# Side-chain changes in a minibinder against an archaeal 4'-phosphopantetheinyl transferase domain

The target was a 4'-phosphopantetheinyl transferase domain-containing protein from unclassified Candidatus Bathyarchaeota, or possibly one domain of it. The site was a largely hydrophobic surface of β-strands, bordered by loops and charged side chains.

Target sequence: MGLDTGIKGLGVDLMEIERLKRSVERRGRRLLEKIFTEEEIRYCFSMGEPYQHLAARFCLKEAVLKAFGLGLGRGVTLRDIEVKLNELGKPYVEIHGRLKEKAEKSGVSRIIVSMSHSGEYAIAVAILTG

Starting minibinder, 72 residues: SREEKIKKGLLAIVKKLAKEFGSDSKEEREELRKSFEEAAEKKEIYTPEEILAFRKMAEIVKNPPASFFALQ

The two are predicted to dock like this:
Amino acid sequence: MGLDTGIKGLGVDLMEIERLKRSVERRGRRLLEKIFTEEEIRYCFSMGEPYQHLAARFCLKEAVLKAFGLGLGRGVTLRDIEVKLNELGKPYVEIHGRLKEKAEKSGVSRIIVSMSHSGEYAIAVAILTG
Amino acid sequence: SREEKIKKGLLAIVKKLAKEFGSDSKEEREELRKSFEEAAEKKEIYTPEEILAFRKMAEIVKNPPASFFALQ
């Protein structure tokens, strides 16, 4: 059963990985901690090339917000969107706080996500269904 | 090239999304294609590059390469 009840929202984000790297180098670890959970930071820095993995996750968080039609603020932060990997290494998200409340009110029961990095770019897509 | 790298990334994205659907139903692919095209109309939200990404993903869904299904 693919798209159970149809698509309620869809978002994409595309960015240059170097742009994120330069921002973190300029603003320091506080920027990372504002965007990413401790678990996400630990995982990405365990990799040989951390910024491609961080940028992919940043793109995914942004894609989720865009799918909801939201920006930051009003009690929603990028840490409210956690990017996790299942046993097969496939990304999924858990949402928290007011974003979770909005999903429930809108009838969103499932968030389908995909992320990738290729060369200098990170790309992510989020699809809200329910 | 930049275009080739972006296209390669978009193909990877669509392949992964297709695995989530668990179906090769033409009806479900058409619904996804329409949703990508509808999202491409939201110029207040998306940059021109992101709009182009939606249109390319819609095209991939409509005309997938043969290997797309072999590895699903």

Three binder helices and a connecting loop met this surface. All structures and outcomes came from computational predictions of the complex, and none was measured. Each trial altered the best design so far, called the template. Residues belong to the binder unless identified as the target's.

Trial 1. Phe21 to Asp decreased predicted affinity. At the end of helix 1, the ring had rested against target Leu3, Ile112 and Ile127, and the variant could not be placed reliably. This template probably depended on the ring to cover that hydrophobic patch.

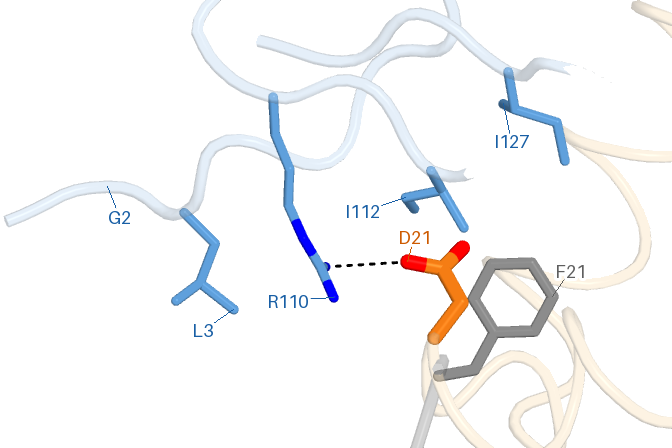
Phe21 to Asp, with the old side chain gray, the new one orange and target residues, including Leu3, Ile112 and Ile127, blue. These views use one predicted model apiece and draw its polar contacts as dashes; the text follows the consensus of the predictions, so the two can differ.

Trial 2. Arg2 to Lys scored level with the template and was not kept. Both side chains lay against target Tyr121 from the start of helix 1, but only arginine hydrogen-bonded to it, suggesting that this bond contributed little.

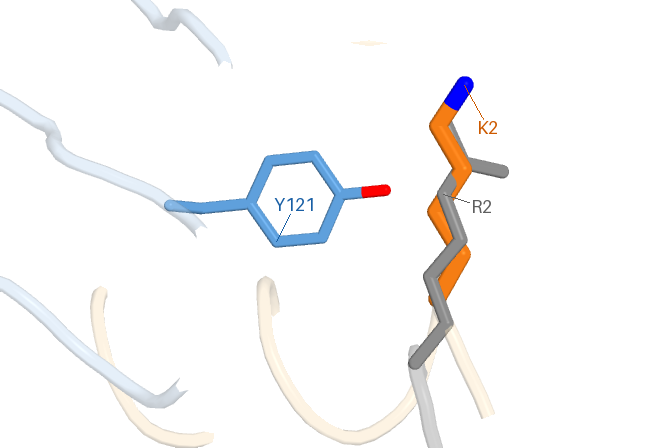
Arg2 to Lys beside target Tyr121.

Trial 3. Arg2 to Phe with Glu28 to Trp was predicted to impair binding. Arg2 had engaged target Tyr121, and Glu28 in helix 2 had touched target Gly2. With both charged residues made aromatic, no dependable complex emerged, and the two effects could not be separated.

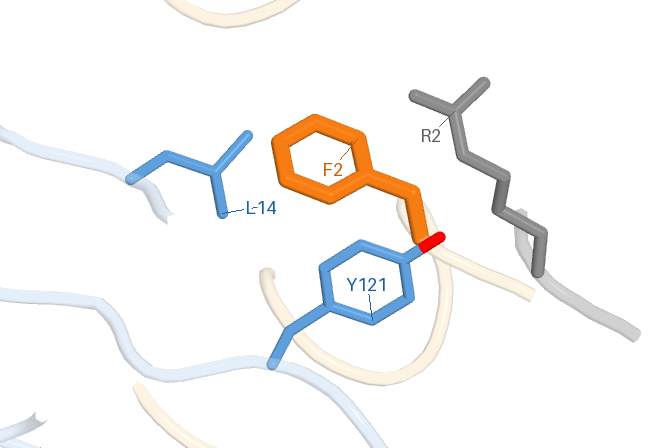
Arg2 to Phe near target Leu14 and Tyr121, with the variant overlaid on the template's pose.

Trial 4. Leu17 to Phe left predicted affinity about the same. From helix 1, the ring retained leucine's contacts with target Ser114, Val125 and Ile127 and also reached target Ile112 and Val113. There appeared to be room for extra bulk but no benefit from it, and leucine stayed.

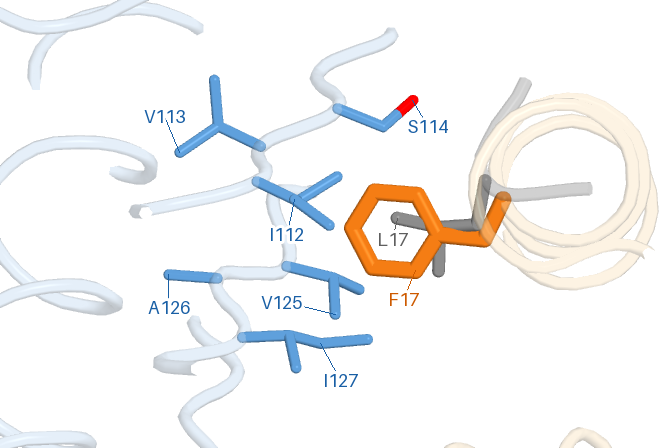
Leu17 to Phe against target Ile112, Val113, Ser114, Val125 and Ile127.

Trial 5. Gly9 to His with Ser35 to Leu scored below the template. Gly9 in helix 1 had grazed target Ser116, Ser118 and Ile123, and Ser35 in helix 2 had skimmed target Ile7 and Leu10. The variant's placement was uncertain; either larger side chain may have crowded the interface.

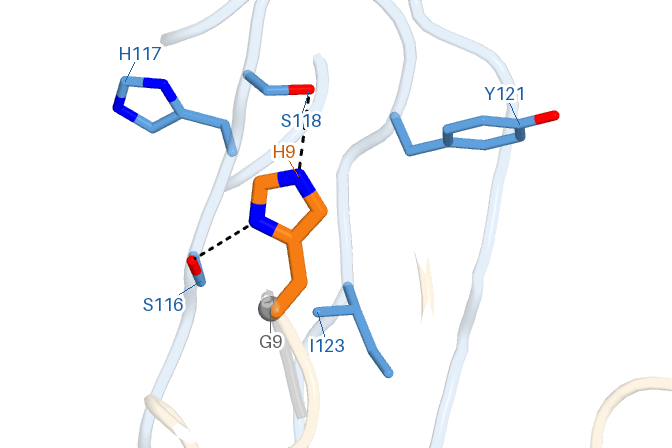
Gly9 to His near target Ser116, Ser118 and Ile123.

Trial 6. Predicted affinity decreased on changing Tyr46 to Met. This loop tyrosine had hydrogen-bonded to the backbone of target Leu10 and leaned on target Val12 and Lys66. Methionine offers neither a hydroxyl nor a ring, which may explain why the variant found no well-defined position.

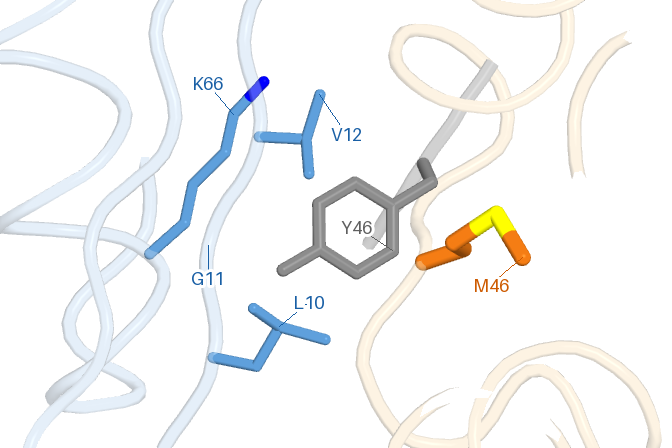
Tyr46 to Met beside target Leu10, Val12 and Lys66.

Trial 7. Ile6 to Thr made no appreciable difference to predicted binding and was set aside. The smaller helix 1 residue lost contact with target Tyr121, while Glu31 gained one with target Ile7. The isoleucine's contact seemed dispensable here.

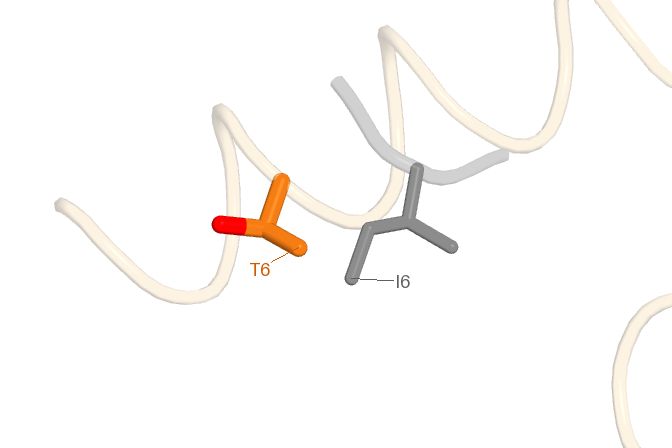
Ile6 to Thr, with the earlier binder overlaid on the new pose.

Trial 8. Ser23 to Leu greatly increased predicted affinity and was carried forward. Neither residue, in the loop between helices 1 and 2, touched the target consistently. Elsewhere, Lys5 settled against target Glu120 and Ile6 against target Leu14, while Leu17 left target Val125. These shifts did not readily explain so large a gain, although leucine may have steadied the binder's own fold.

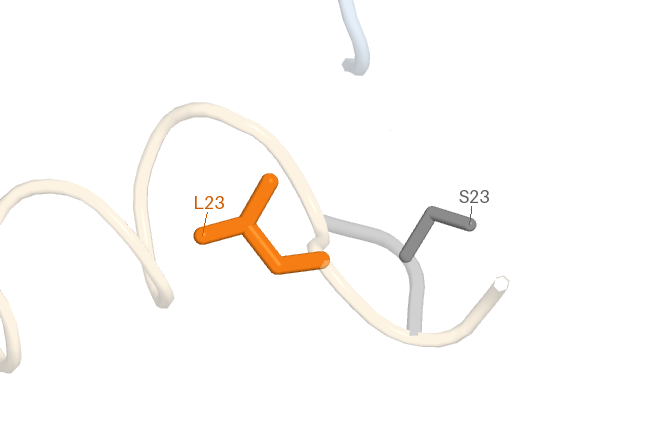
Ser23 to Leu, with the earlier binder superimposed on the new pose.

Trial 9. Leu10 to Lys with Ile13 to Leu scored far below the template. Both helix 1 residues had contacted target Ile123, and Ile13 also covered target Ser114, Ser116 and Val125. No reliable arrangement was predicted. A buried charge, altered branching or both could have been responsible.

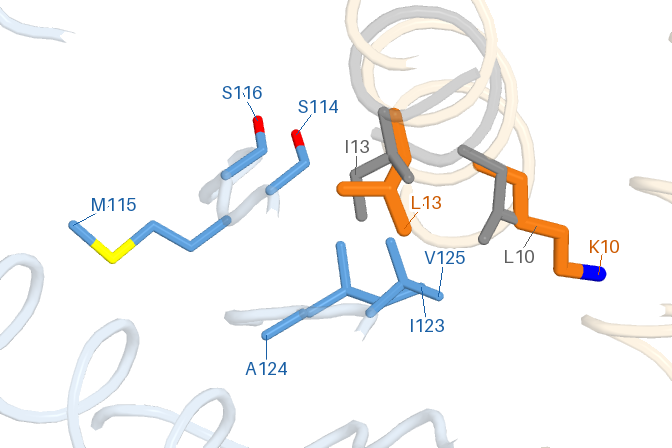
Leu10 to Lys and Ile13 to Leu over target Ser114, Ser116, Ile123 and Val125.

Trial 10. Arg2 to Ala was predicted to impair binding severely. In this template, arginine formed a salt bridge with target Glu16 besides engaging target Tyr121. Alanine scarcely reached the tyrosine, and Lys5 no longer rested on target Glu120. Given the earlier tolerance of lysine, the position probably favored a long, positive side chain.

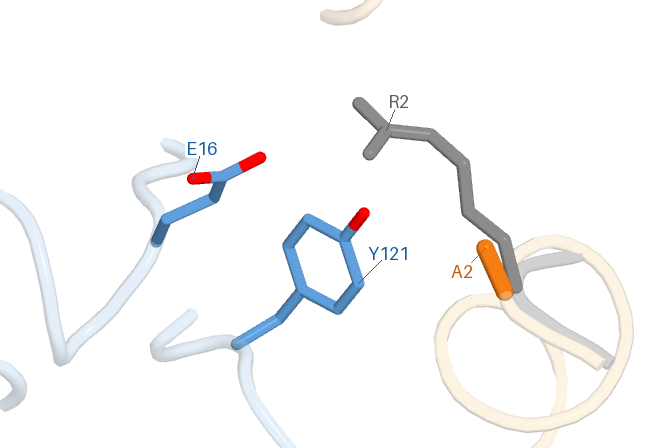
Arg2 to Ala near target Glu16 and Tyr121.

Trial 11. Phe21 to Trp lowered predicted affinity. Tryptophan kept target Ile112 and Ile127 and added target Ile7 and Thr129, but gave up target Leu3 and a backbone hydrogen bond with target Gly2. Glu20 also lost its salt bridge to target Lys90, so the larger ring may have displaced its neighbors.

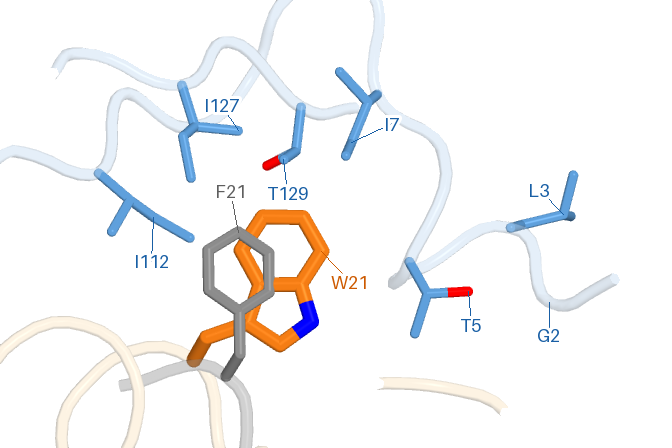
Phe21 to Trp among target Gly2, Leu3, Ile7, Ile112, Ile127 and Thr129.

Trial 12. Leu17 to Lys with Phe54 to Tyr decreased predicted affinity sharply. Leu17 had contacted target Ser114 and Ile127, and Phe54 in helix 3 had lain along target Leu10, Gly11 and Val12. The variant could not be positioned with confidence. Both changes added polarity at largely nonpolar contacts, a plausible cause, but neither was tested alone.

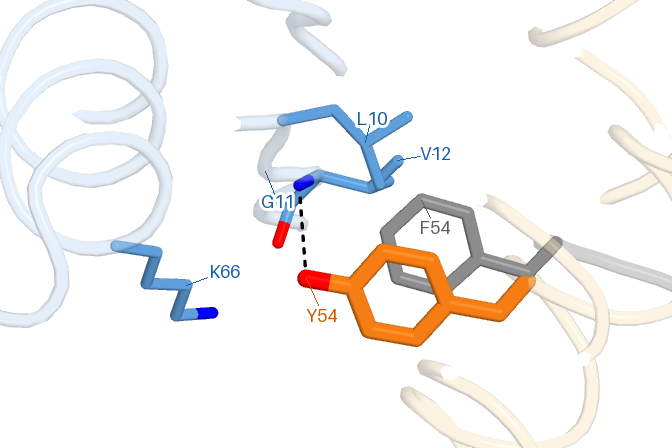
Phe54 to Tyr beside target Leu10, Gly11 and Val12.

Trial 13. Glu31 to Asp scored far below the template. Glutamate had reached from helix 2 to target Leu3, whereas aspartate, one methylene shorter, made no lasting contact. Since the charge was unchanged, lost reach or aspartate's lower helix propensity may have mattered.

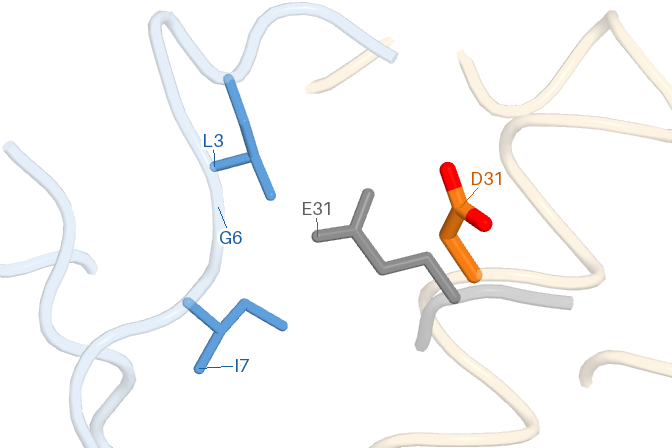
Glu31 to Asp near target Leu3, Gly6 and Ile7.

Trial 14. Lys8 to Tyr was predicted to be neutral and was not adopted. Both residues only brushed target Ser118, consistent with a peripheral position on helix 1.

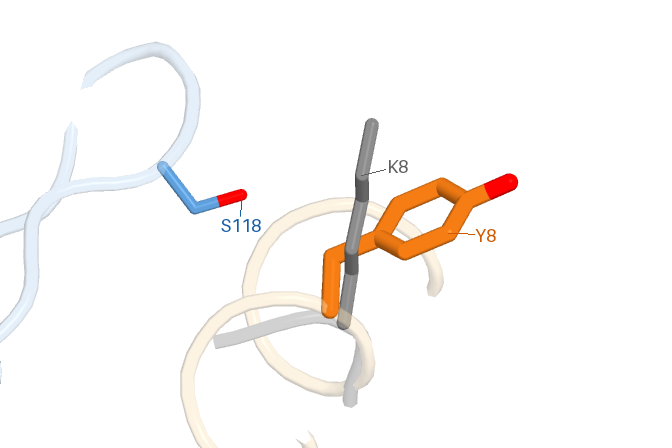
Lys8 to Tyr beside target Ser118.

Trial 15. Ala39 to Phe was predicted to impair binding. Alanine in helix 2 had hardly met target Leu10, whereas the ring pressed on target Gly9 and Leu10. However, Ile45 lost target Lys66, and Glu50 lost its hydrogen bond to the backbone of target Leu14. The added bulk perhaps levered the following loop and helix away.

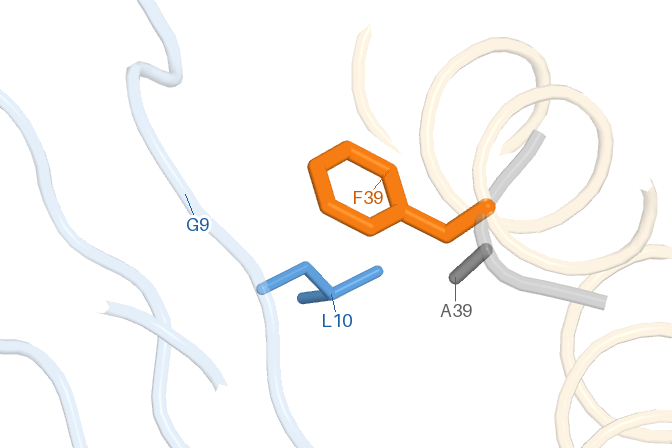
Ala39 to Phe against target Gly9 and Leu10.

Trial 16. Ile6 to Phe scored below the template. The ring retained target Leu14 but not target Tyr121, and Lys5 lost its salt bridge to target Glu120. New contacts by Ile13, Leu17 and Phe21 apparently did not offset this disturbance near the start of helix 1.

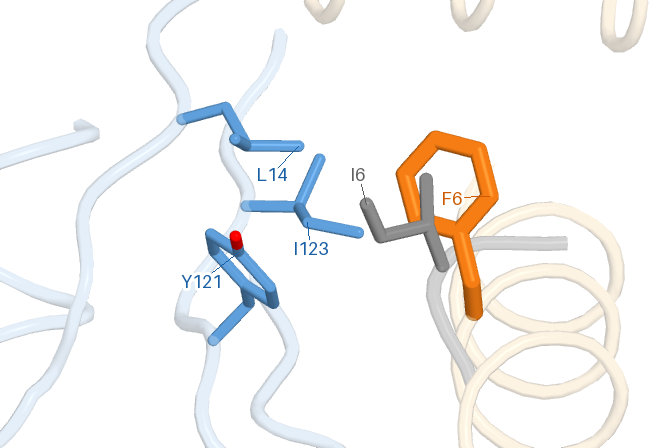
Ile6 to Phe near target Leu14, Tyr121 and Ile123.

Trial 17. Phe21 to Asp increased predicted affinity and entered the template. Aspartate gave up target Leu3 and Ile127, kept target Ile112 and formed a salt bridge with target Lys90. Leu10, Ile13 and Leu23 gained contacts with target Val12, Ala124 and Gly2, respectively, while Arg2 lost target Tyr121 and Lys5 its backbone hydrogen bond to target Ser118. The same change had scored below the template in trial 1, and the only difference was Leu23. That leucine may have supplied nearby hydrophobic cover, freeing position 21 to pair with a charge.

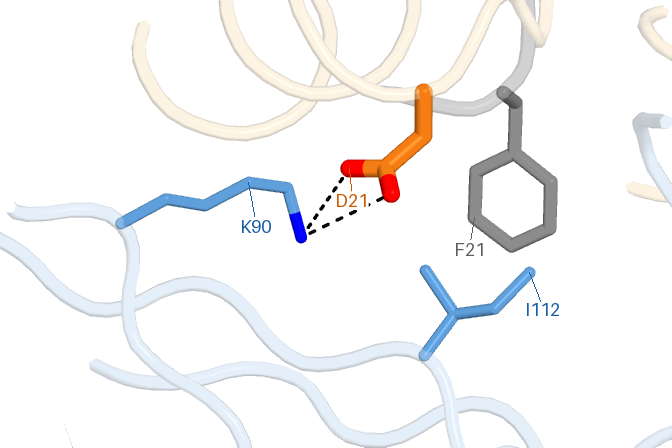
Phe21 to Asp near target Lys90 and Ile112, with the earlier binder overlaid on the new pose.

Trial 18. Ser35 to Ala with Phe54 to Leu was predicted to improve binding, and both were kept. Each new residue preserved its predecessor's contacts, Ala35 with target Ile7 and Leu10, and Leu54 with target Val12. Arg2 and Lys5 regained their hydrogen bonds, although Leu10 parted from target Val12 and Leu32 from target Ile7. Two nonpolar, helix-favoring residues may have seated the binder better, but neither could be credited alone.

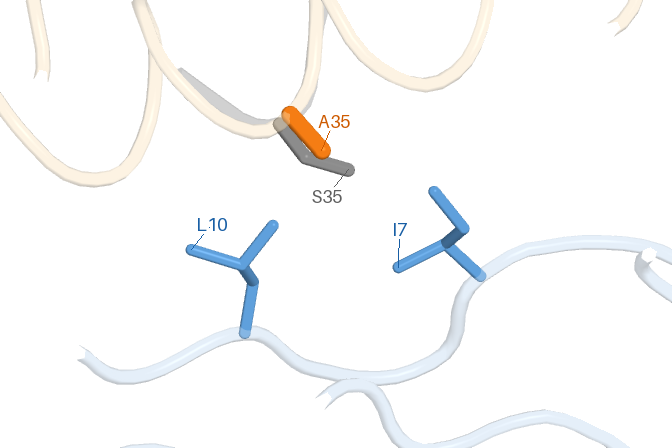
Ser35 to Ala against target Ile7 and Leu10.

Trial 19. Lys8 to His with Leu54 to Tyr decreased predicted affinity. Position 8 still only grazed target Ser118. Tyrosine added contact with target Leu10 and a hydrogen bond to the backbone of target Val12, and Asp21 paired with target Arg110, but helix 2 lost interactions with target Leu3 and Ile7. The tyrosine may have shifted that helix, though its effect was not isolated.

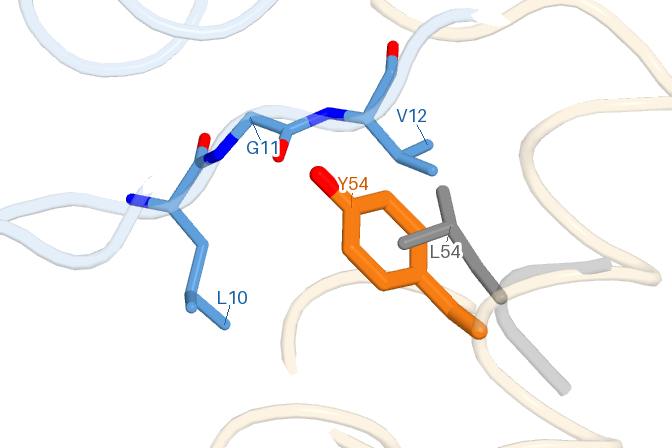
Leu54 to Tyr beside target Leu10, Gly11 and Val12.

The best design was that of trial 18, which scored far above the start. It carried Phe21 to Asp, Ser23 to Leu, Ser35 to Ala and Phe54 to Leu.

Final sequence: SREEKIKKGLLAIVKKLAKEDGLDSKEEREELRKAFEEAAEKKEIYTPEEILALRKMAEIVKNPPASFFALQ

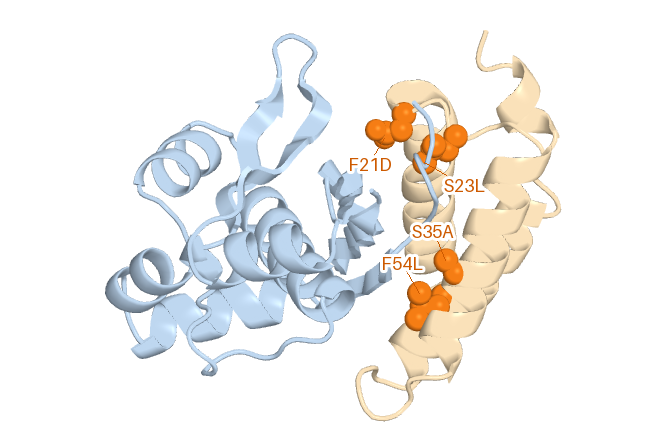
The final complex, with the target pale blue, the binder pale orange and side chains that differ from the start as orange spheres.

The predictions favored a nonpolar center of moderate bulk. Leu10, Ile13 and Leu17 covered the target strands bearing Ser114, Ile123, Val125 and Ile127, while Ala35 and Phe36 met target Leu10, and Leu54 and Met57 met target Val12. Leucine at position 23, which finally lay against target Gly2, Leu3 and Ile112, gave the largest predicted gain. Only in its presence was aspartate, facing target Lys90, preferred to phenylalanine at position 21.

Around that center, the predictions favored a long, positive side chain at position 2, glutamate's reach at 31 and tyrosine at 46. Lys5 and Glu50, never varied, supplied modelled salt bridges to target Glu120 and Lys66. The predictions argued against shortening residues 2 and 31, against phenylalanine at 6 or 39 and against tryptophan at 21. Paired changes suggested, less firmly, avoiding lysine at 10 or 17, bulk at 9 or 35 and tyrosine at 54. Larger rings often added local contacts while costing others across the interface.